# Antibody variants against a Chitinophaga DUF1257 domain-containing protein

Target, a DUF1257 domain-containing protein from Chitinophaga: MSVRFDIRPLITLGETQWNESVQKKEAFSIQTNMKSEGLIRNTLTKLYKAKINGKGNVFETVIYGCQLVFQMNGSGFYEVQYFYDVESGDVRALVDDIQAEYKGMVQDYVYNTIKAKAEEKGLVLEQEAVQKNQSIVLTFNLNG

Starting Fv, heavy (HC) and light (LC) chains, each numbered sequentially: VH: EVQLVESGGGLVQPGGSLRLSCAASGFIFEYRSIHWVRQAPGKGLEWVAAILPIRGRAYYADSVKGRFTISADTSKNTAYLQMNSLRAEDTAVYYCSRLSNSPEGNVWGQGTLVTVSS VL: DIQMTQSPSSLSASVGDRVTITCRASQDINIFLAWYQQKPGKAPKLLIYSATNLRSGVPSRFSGSRSGTDFTLTISSLQPEDFATYYCQQLDYYPYTFGQGTKVEIK

The predicted pose of the binder on its target:
Amino acid sequence: MSVRFDIRPLITLGETQWNESVQKKEAFSIQTNMKSEGLIRNTLTKLYKAKINGKGNVFETVIYGCQLVFQMNGSGFYEVQYFYDVESGDVRALVDDIQAEYKGMVQDYVYNTIKAKAEEKGLVLEQEAVQKNQSIVLTFNLNG
Amino acid sequence: EVQLVESGGGLVQPGGSLRLSCAASGFIFEYRSIHWVRQAPGKGLEWVAAILPIRGRAYYADSVKGRFTISADTSKNTAYLQMNSLRAEDTAVYYCSRLSNSPEGNVWGQGTLVTVSS
Amino acid sequence: DIQMTQSPSSLSASVGDRVTITCRASQDINIFLAWYQQKPGKAPKLLIYSATNLRSGVPSRFSGSRSGTDFTLTISSLQPEDFATYYCQQLDYYPYTFGQGTKVEIK
Repeated sequence: MSVRFDIRPLITLGETQWNESVQKKEAFSIQTNMKSEGLIRNTLTKLYKAKINGKGNVFETVIYGCQLVFQMNGSGFYEVQYFYDVESGDVRALVDDIQAEYKGMVQDYVYNTIKAKAEEKGLVLEQEAVQKNQSIVLTFNLNG
Repeated sequence: EVQLVESGGGLVQPGGSLRLSCAASGFIFEYRSIHWVRQAPGKGLEWVAAILPIRGRAYYADSVKGRFTISADTSKNTAYLQMNSLRAEDTAVYYCSRLSNSPEGNVWGQGTLVTVSS
Repeated sequence: DIQMTQSPSSLSASVGDRVTITCRASQDINIFLAWYQQKPGKAPKLLIYSATNLRSGVPSRFSGSRSGTDFTLTISSLQPEDFATYYCQQLDYYPYTFGQGTKVEIK
């Protein structure tokens, strides 16, 4: 399945001459291990008070003058697209920050959910891990 | 016109401290990372540190972690490199730069010399 | 950290020679590589950005190319003002590492 989107010129790029002279922007992509739109939105709001346009498989925002497009890939993870006129290293740093906060939110959600269910059912959480491939592995012992 | 002007270099004893300044103009300071790059006499270029001012996020080369601190004052459009526990191998010309993939954004200052010597 | 392996470390050449300098990145950096020229006592001067693009005002005898993680700076016909030290730098991942440099000297 392919998703087409129309990427608007950045209003707040900060280098006006670039905005006027840029014709067609080459897009670049950073793979992520993020699956949940809701958690990404919460992350962007918490870290940057971001205004987010779009929903579902494709949504976008502007952070520190950088247009970021979050697009669901064929494997069920979001990738972040950015354009030639922004600094790749700075975008990668932003994505690292976003992923770190996202992982924290996943851990909080899972921890609270499992803690509540463990108390209800007598289960004891032994291990919690978020894998580099974006899977979450939880290990339980039965409380005898 | 994008300009970066370094200041604060000089002679300092080993174990001493020095603060370099990088005054910036001609761009939106908050949105662009500021870098320090150094070059020891007769040696190559070494990336030292960067900061993205609006975030305050800083990055360091392993050779300076724990000793150097990069910071930014957005009200003065100025970045700083606080250098502590200086060693002889820190002797270098220190450049302030916008290291950018765009040609207009790739700008270097003239450099400021730091000499660490007894 | 990404290592940039630049070669040769120095070379001797005559005016009119074709000069080739290479950099290899230890991992994929896409097109995010710059080439600089540096003369003694001066800050580095950007020649090539995004691996292949010539900065405005740089003579057309300079060119950059990319094959995967291998990057090449070529001077098609060396001129007297081209005797300098050349550096590559990757601009994809922090830390933004440089190659070791190539000093181009008069034979």

All structures and binding effects described here were computed, not measured.

## 1. HC E104L/LC Y94S

The predicted outcome of HC E104L/LC Y94S was a loss of binding relative to the starting design, the initial reference. LC Y94 in CDR-L3 had packed against G89 and A93 of a target helix and hydrogen-bonded to D90, whereas HC E104 had no stable contact. The variant could not be placed reliably. Serine probably lacked the reach to replace the tyrosine.

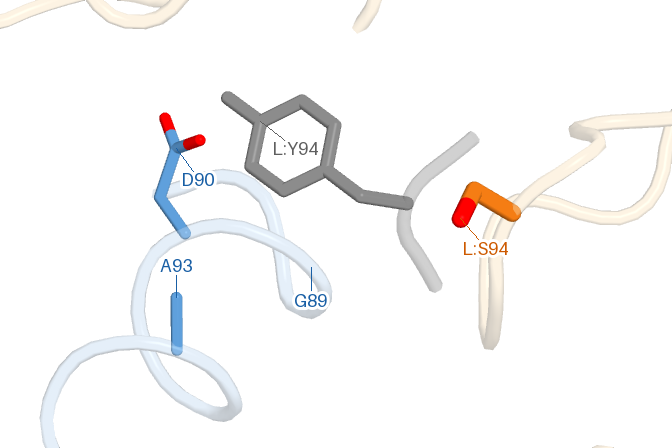
LC Y94S near target G89, D90 and A93, with the old side chain gray, the new one orange and target residues blue. Here and below, any dashes link polar atoms that lie close in one sampled model; a bond that most other predictions lack is treated as absent in the text.

## 2. HC I54R/R57Y/N101D

For HC I54R/R57Y/N101D, the computed verdict was weaker binding. HC I54 had rested on target Y64, HC R57 had formed a salt bridge with target D97, and HC N101 had made a backbone hydrogen bond to target E87. No dependable pose emerged. Removing an ion pair and putting an aspartate near a glutamate were both plausible costs.

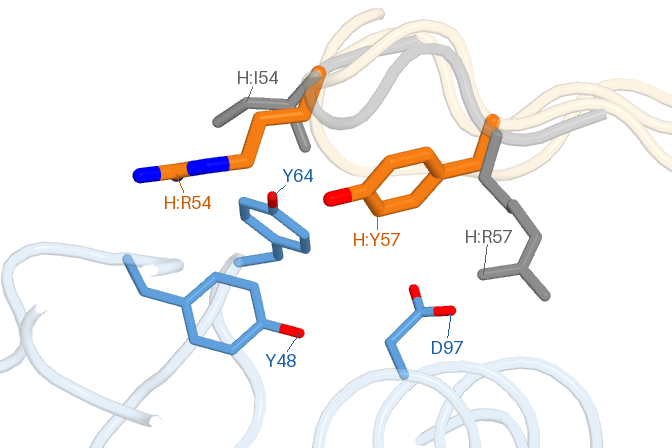
HC I54R/R57Y laid onto the reference pose, with target Y48, Y64 and D97.

## 3. HC N101F/S102E/E104K

With HC N101F/S102E/E104K in place, the binder was expected to bind less well. Of these CDR-H3 residues, only HC N101 had held a stable contact, with target E87. The variant's placement was uncertain, so contacts could not show whether bulk or rearranged charge was responsible.

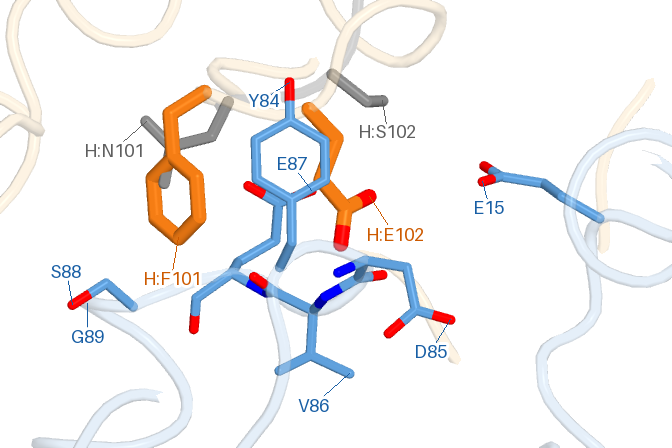
HC N101F/S102E laid onto the reference pose, near target Y84 through G89.

## 4. HC R32G/LC Y96F

The binder with HC R32G/LC Y96F roughly matched the reference in predicted binding. HC R32 had only grazed target Y64, and glycine made no lasting contact. LC Y96 had packed on target G89 and hydrogen-bonded to its backbone; phenylalanine, lacking the hydroxyl, just brushed G89 and D90. That bond seemed dispensable in this pose, but the substitutions were not kept.

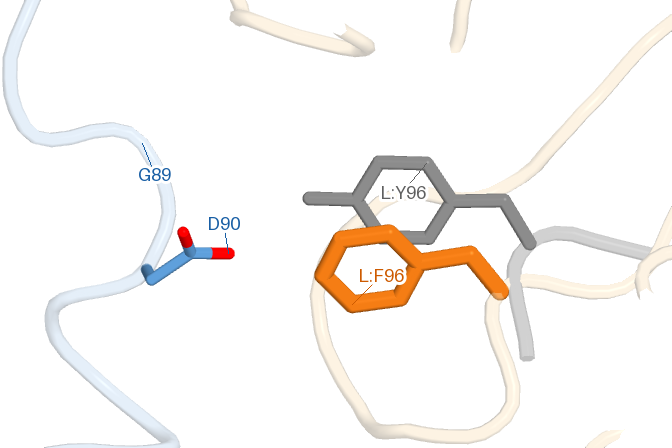
LC Y96F beside target G89 and D90.

## 5. HC S100N/LC F32Y

Between the reference and HC S100N/LC F32Y, the better predicted binder was the reference. HC S100 had hydrogen-bonded to target E87, and LC F32 in CDR-L1 had packed against target F28 and S88. No convincing pose was found. The added hydroxyl may have suited the nonpolar F28 contact poorly, or asparagine may have disturbed the bond to E87.

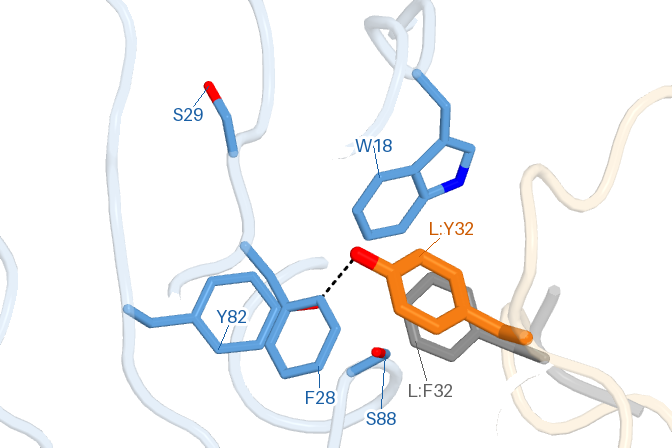
LC F32Y among target W18, F28, S29, Y82 and S88.

## 6. HC S102N/LC F32L

Introducing HC S102N/LC F32L improved predicted binding, and this variant became the reference. HC N102 packed on target Y84, where serine had made no regular contact. LC L32 kept a hydrophobic contact with target F28 but gave up S88.

The pose shifted, and target E87 traded its hydrogen bonds to HC S100 and N101 for one to HC H35. HC Y31 reached target G65, while HC L52 moved from target Y64 to D90. The gain may have reflected this reseating as much as either side chain.

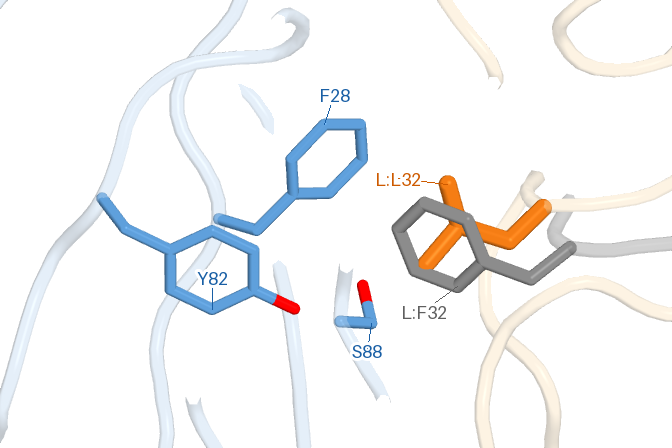
LC F32L beside target F28, Y82 and S88.

## 7. LC I31M/L91I/Y96K

The modelled result of LC I31M/L91I/Y96K was a loss of binding. LC M31 still packed on target F28, and LC I91, like the leucine, hardly met the target. LC K96 kept the bond to the target G89 backbone but lost the tyrosine's packing there and the hydrogen bond it made to E87 in the reference pose.

The binder moved, and HC R32 and R98 formed salt bridges with target E87. These apparently did not repay the losses, which also included the HC H35 bond to E87 and the HC Y31 and L52 contacts with target G65 and D90.

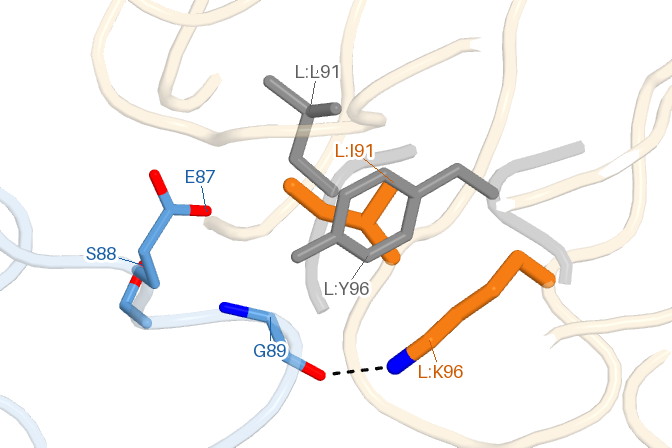
LC L91I/Y96K near target E87, S88 and G89.

## 8. LC D28A/D92S

For LC D28A/D92S, the prediction was weaker binding. LC position 28 had no stable contact either way. LC D92 had formed a salt bridge with target R92 and a backbone hydrogen bond with G89; serine offered only hydrogen bonds to R92. The pose shifted and LC Y96 lost target E87. Losing the charge pair was the likeliest cost.

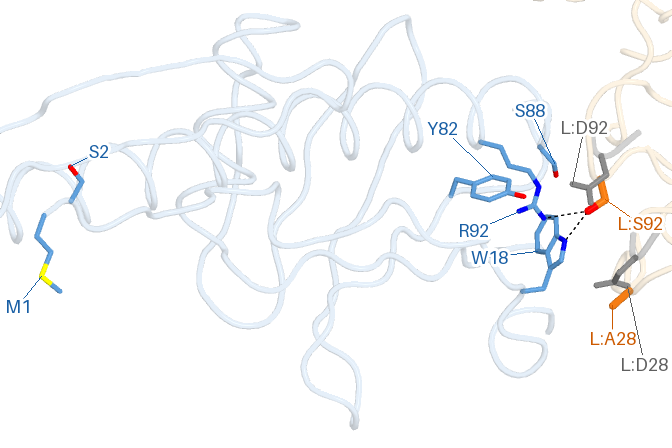
LC D28A/D92S with target residues including Y82, S88 and R92.

## 9. HC L52I/I54T/R55P

With HC L52I/I54T/R55P, the binder was expected to bind far less well. In CDR-H2, HC L52 had packed on target D90 and HC I54 on target Y64, while HC R55 had lain against target Y64 and A93 and paired with D97. No reliable pose remained. The substitutions removed a charge and hydrophobic surface, and proline may also have reshaped the loop.

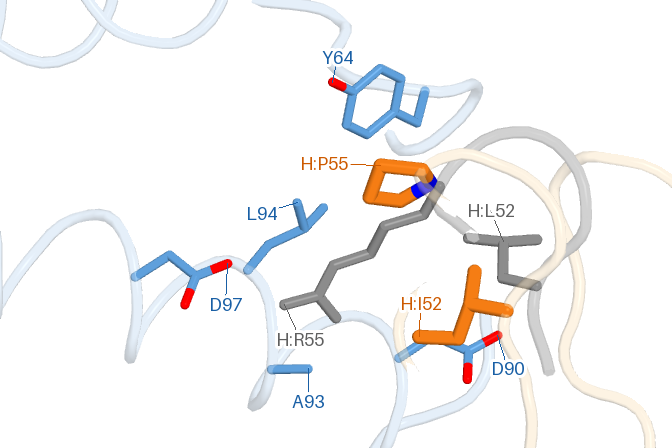
HC L52I/R55P near target Y64, D90, A93, L94 and D97.

## 10. HC I28D/N101P

The binder with HC I28D/N101P outperformed the reference in predicted binding and replaced it. HC position 28 made no steady contact before or after. HC N101 had only skimmed target E26, F28 and Y84, whereas proline packed against Y84 and E87. In the shifted pose, HC R55 reached target L94 and LC D92 gained hydrogen bonds to target S88. Proline plausibly supplied a compact packing surface and stiffened CDR-H3, though it was not tested alone.

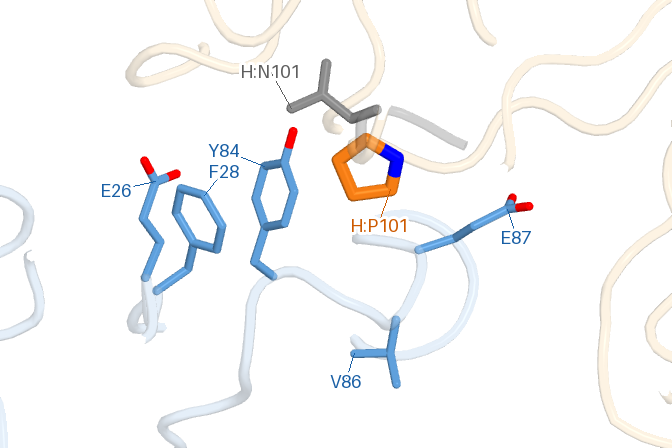
HC N101P with target E26, F28, Y84, V86 and E87.

## 11. HC S33P/H35W/S100K

Of the reference and HC S33P/H35W/S100K, the reference was predicted to bind far better. HC S33 and H35 in CDR-H1 had hydrogen-bonded to target D90 and E87, respectively, while HC S100 had been marginal. The variant could not be positioned with confidence. Proline has no hydrogen-bond donor for a carboxylate, and tryptophan may have been too large for the histidine's place.

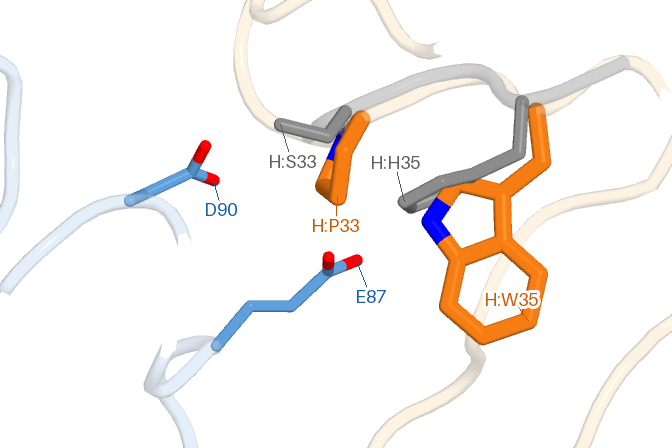
HC S33P/H35W laid onto the reference pose, with target E87 and D90.

## 12. HC S33P/LC Y94S

When introduced, HC S33P/LC Y94S severely impaired predicted binding. Both original residues had hydrogen-bonded to target D90, and LC Y94 had also packed against it and G89. The modelling settled on no pose. Each substitution had already appeared in a weaker variant, consistent with D90 needing its hydroxyl partners.

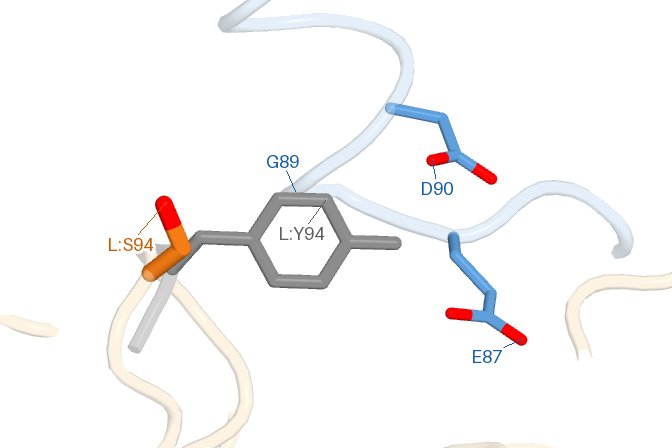
LC Y94S laid onto the reference pose, with target E87, G89 and D90.

## 13. HC Y59D/LC L32R/Y93N

The computed outcome of HC Y59D/LC L32R/Y93N was a loss of binding. HC D59 gave up the tyrosine's packing on target A93. LC R32 kept target F28 and added S88, while LC N93 still packed on target R92 but lost the hydrogen bond to it. As the pose moved, LC D92 lost bonds to target S88 and G89, and LC Y94 its packing on D90. The grip on the helix appeared to loosen overall.

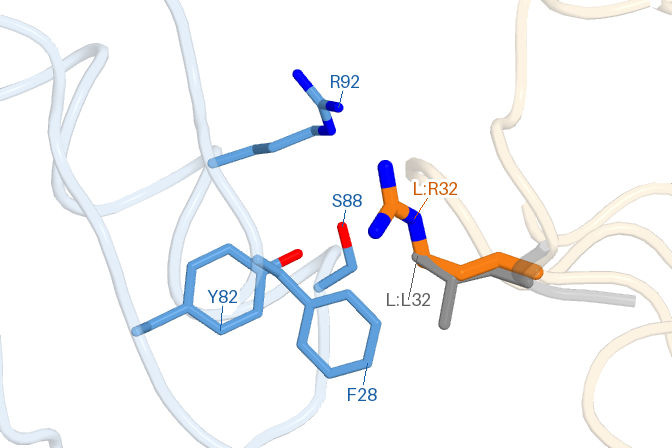
LC L32R among target F28, Y82, S88 and R92.

## 14. HC A58G/LC L32F/Y93A

For HC A58G/LC L32F/Y93A, the modelled verdict was improved binding, making this the new reference. HC position 58 had no persistent contact in either form. Restoring LC F32 recovered packing on target S88 alongside F28, suggesting that leucine had not been essential to the earlier gain. LC A93 surrendered the tyrosine's packing and hydrogen bond with target R92, so those were evidently expendable here. The phenylalanine's broader face may have helped, but the contacts did not fully explain the improvement.

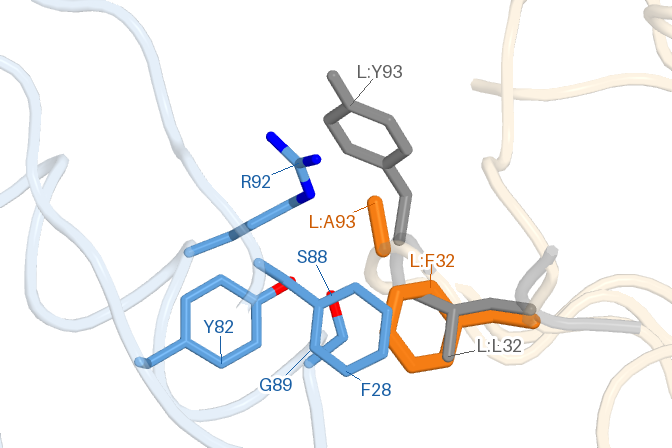
LC L32F/Y93A with target F28, Y82, S88, G89 and R92.

## 15. HC P101E/LC F32Y

With HC P101E/LC F32Y, binding was expected to be much weaker. HC P101 had packed on target Y84, V86 and E87, with a backbone hydrogen bond to Y84, and LC F32 had covered target F28 and S88. No trustworthy pose resulted. Glutamate could have repelled E87, although LC F32Y had also accompanied an earlier loss.

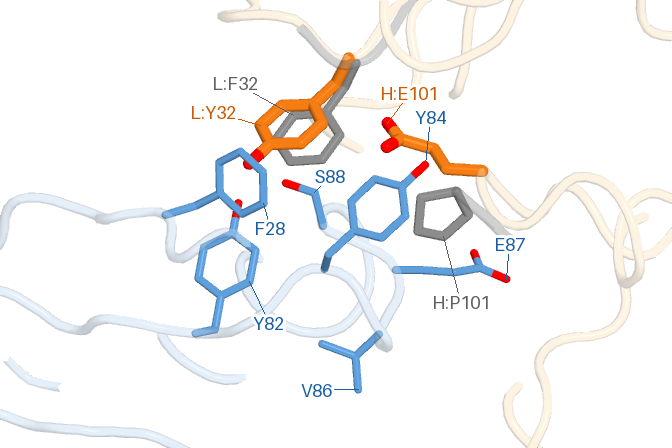
HC P101E/LC F32Y laid onto the reference pose, with target residues including F28, Y84 and E87.

## 16. HC R55P/L99T/LC D92E

The binder with HC R55P/L99T/LC D92E fell far short of the reference in predicted binding. HC P55 merely packed on target D97, losing the salt bridge and the contacts with Y64 and A93. HC T99 packed on target E87, which leucine had only brushed. LC E92 preserved the salt bridge to target R92 and most hydrogen bonds, though not the packing.

In the shifted pose, HC L52 and P53 replaced HC I54 on target Y64, HC H35 lost target E87, and HC Y31 lost target G65. Disruption of CDR-H2 seemed the likeliest cause.

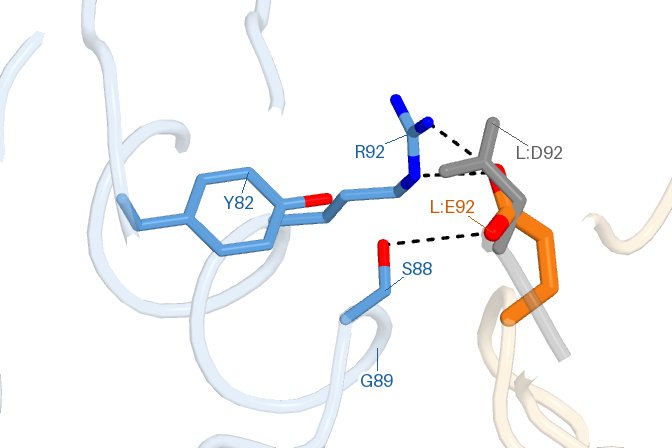
LC D92E with target Y82, S88, G89 and R92.

## 17. HC R55V/S100K

Between the reference and HC R55V/S100K, the predictions favored the reference. HC V55 kept target Y64 but lost A93 and the D97 salt bridge. HC K100 went beyond serine's glancing contact, packing on target E87 and hydrogen-bonding to the D85 backbone. LC Y94 gained a bond to E87, while HC P101 lost its packing there. The new contacts apparently could not make up for the arginine.

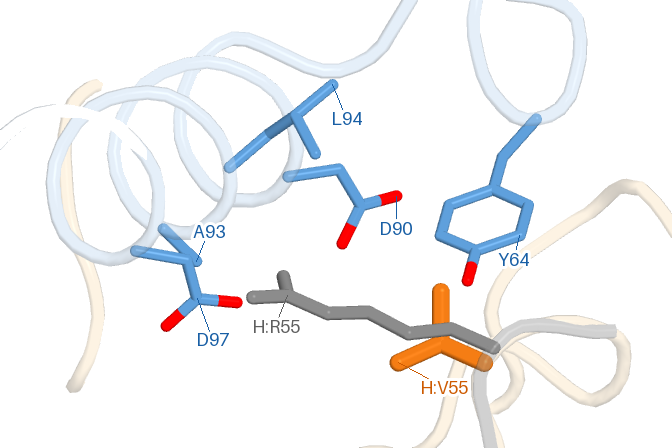
HC R55V with target Y64, D90, A93, L94 and D97.

## What the target wants from a binder

The best design was variant 14, predicted to bind far better than the start, with a confidently modelled interface. It carried HC I28D/A58G/N101P/S102N and LC Y93A.

Final sequence: VH: EVQLVESGGGLVQPGGSLRLSCAASGFDFEYRSIHWVRQAPGKGLEWVAAILPIRGRGYYADSVKGRFTISADTSKNTAYLQMNSLRAEDTAVYYCSRLSPNPEGNVWGQGTLVTVSS VL: DIQMTQSPSSLSASVGDRVTITCRASQDINIFLAWYQQKPGKAPKLLIYSATNLRSGVPSRFSGSRSGTDFTLTISSLQPEDFATYYCQQLDAYPYTFGQGTKVEIK

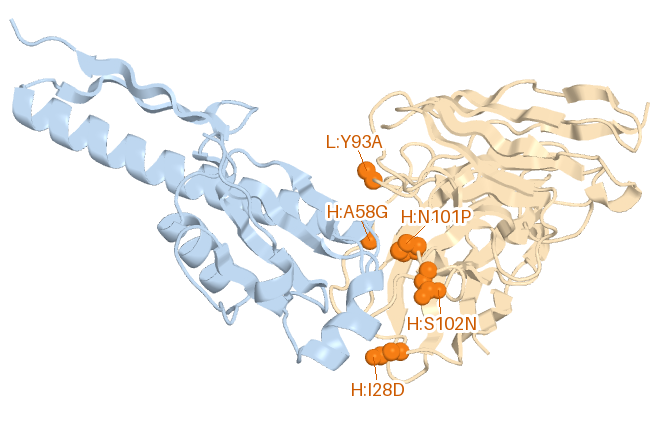
The final complex, with the target pale blue, the binder pale orange and side chains that differ from the start as orange spheres.

The predictions favored matching the charges along the target helix: HC R55 and R57 against D97, and LC D92 against R92 and S88. They also favored neutral hydrogen-bond donors, with HC S33 and LC Y94 at target D90, and HC H35 and LC Y96 at target E87.

Around this polar center, the favored contacts were largely nonpolar. LC I31 and F32 packed on target F28, HC Y31 and I54 on target Y64, HC Y59 on target A93, and HC P101 on the target loop from Y84 to E87. Leucine also served at LC 32, and alanine sufficed at LC 93.

The predictions argued against replacing HC R55 or shortening LC Y94, and against proline at HC 33, acidic residues at HC 101, and tyrosine or arginine at LC 32. Because every variant combined substitutions, these preferences remained inferences rather than isolated effects.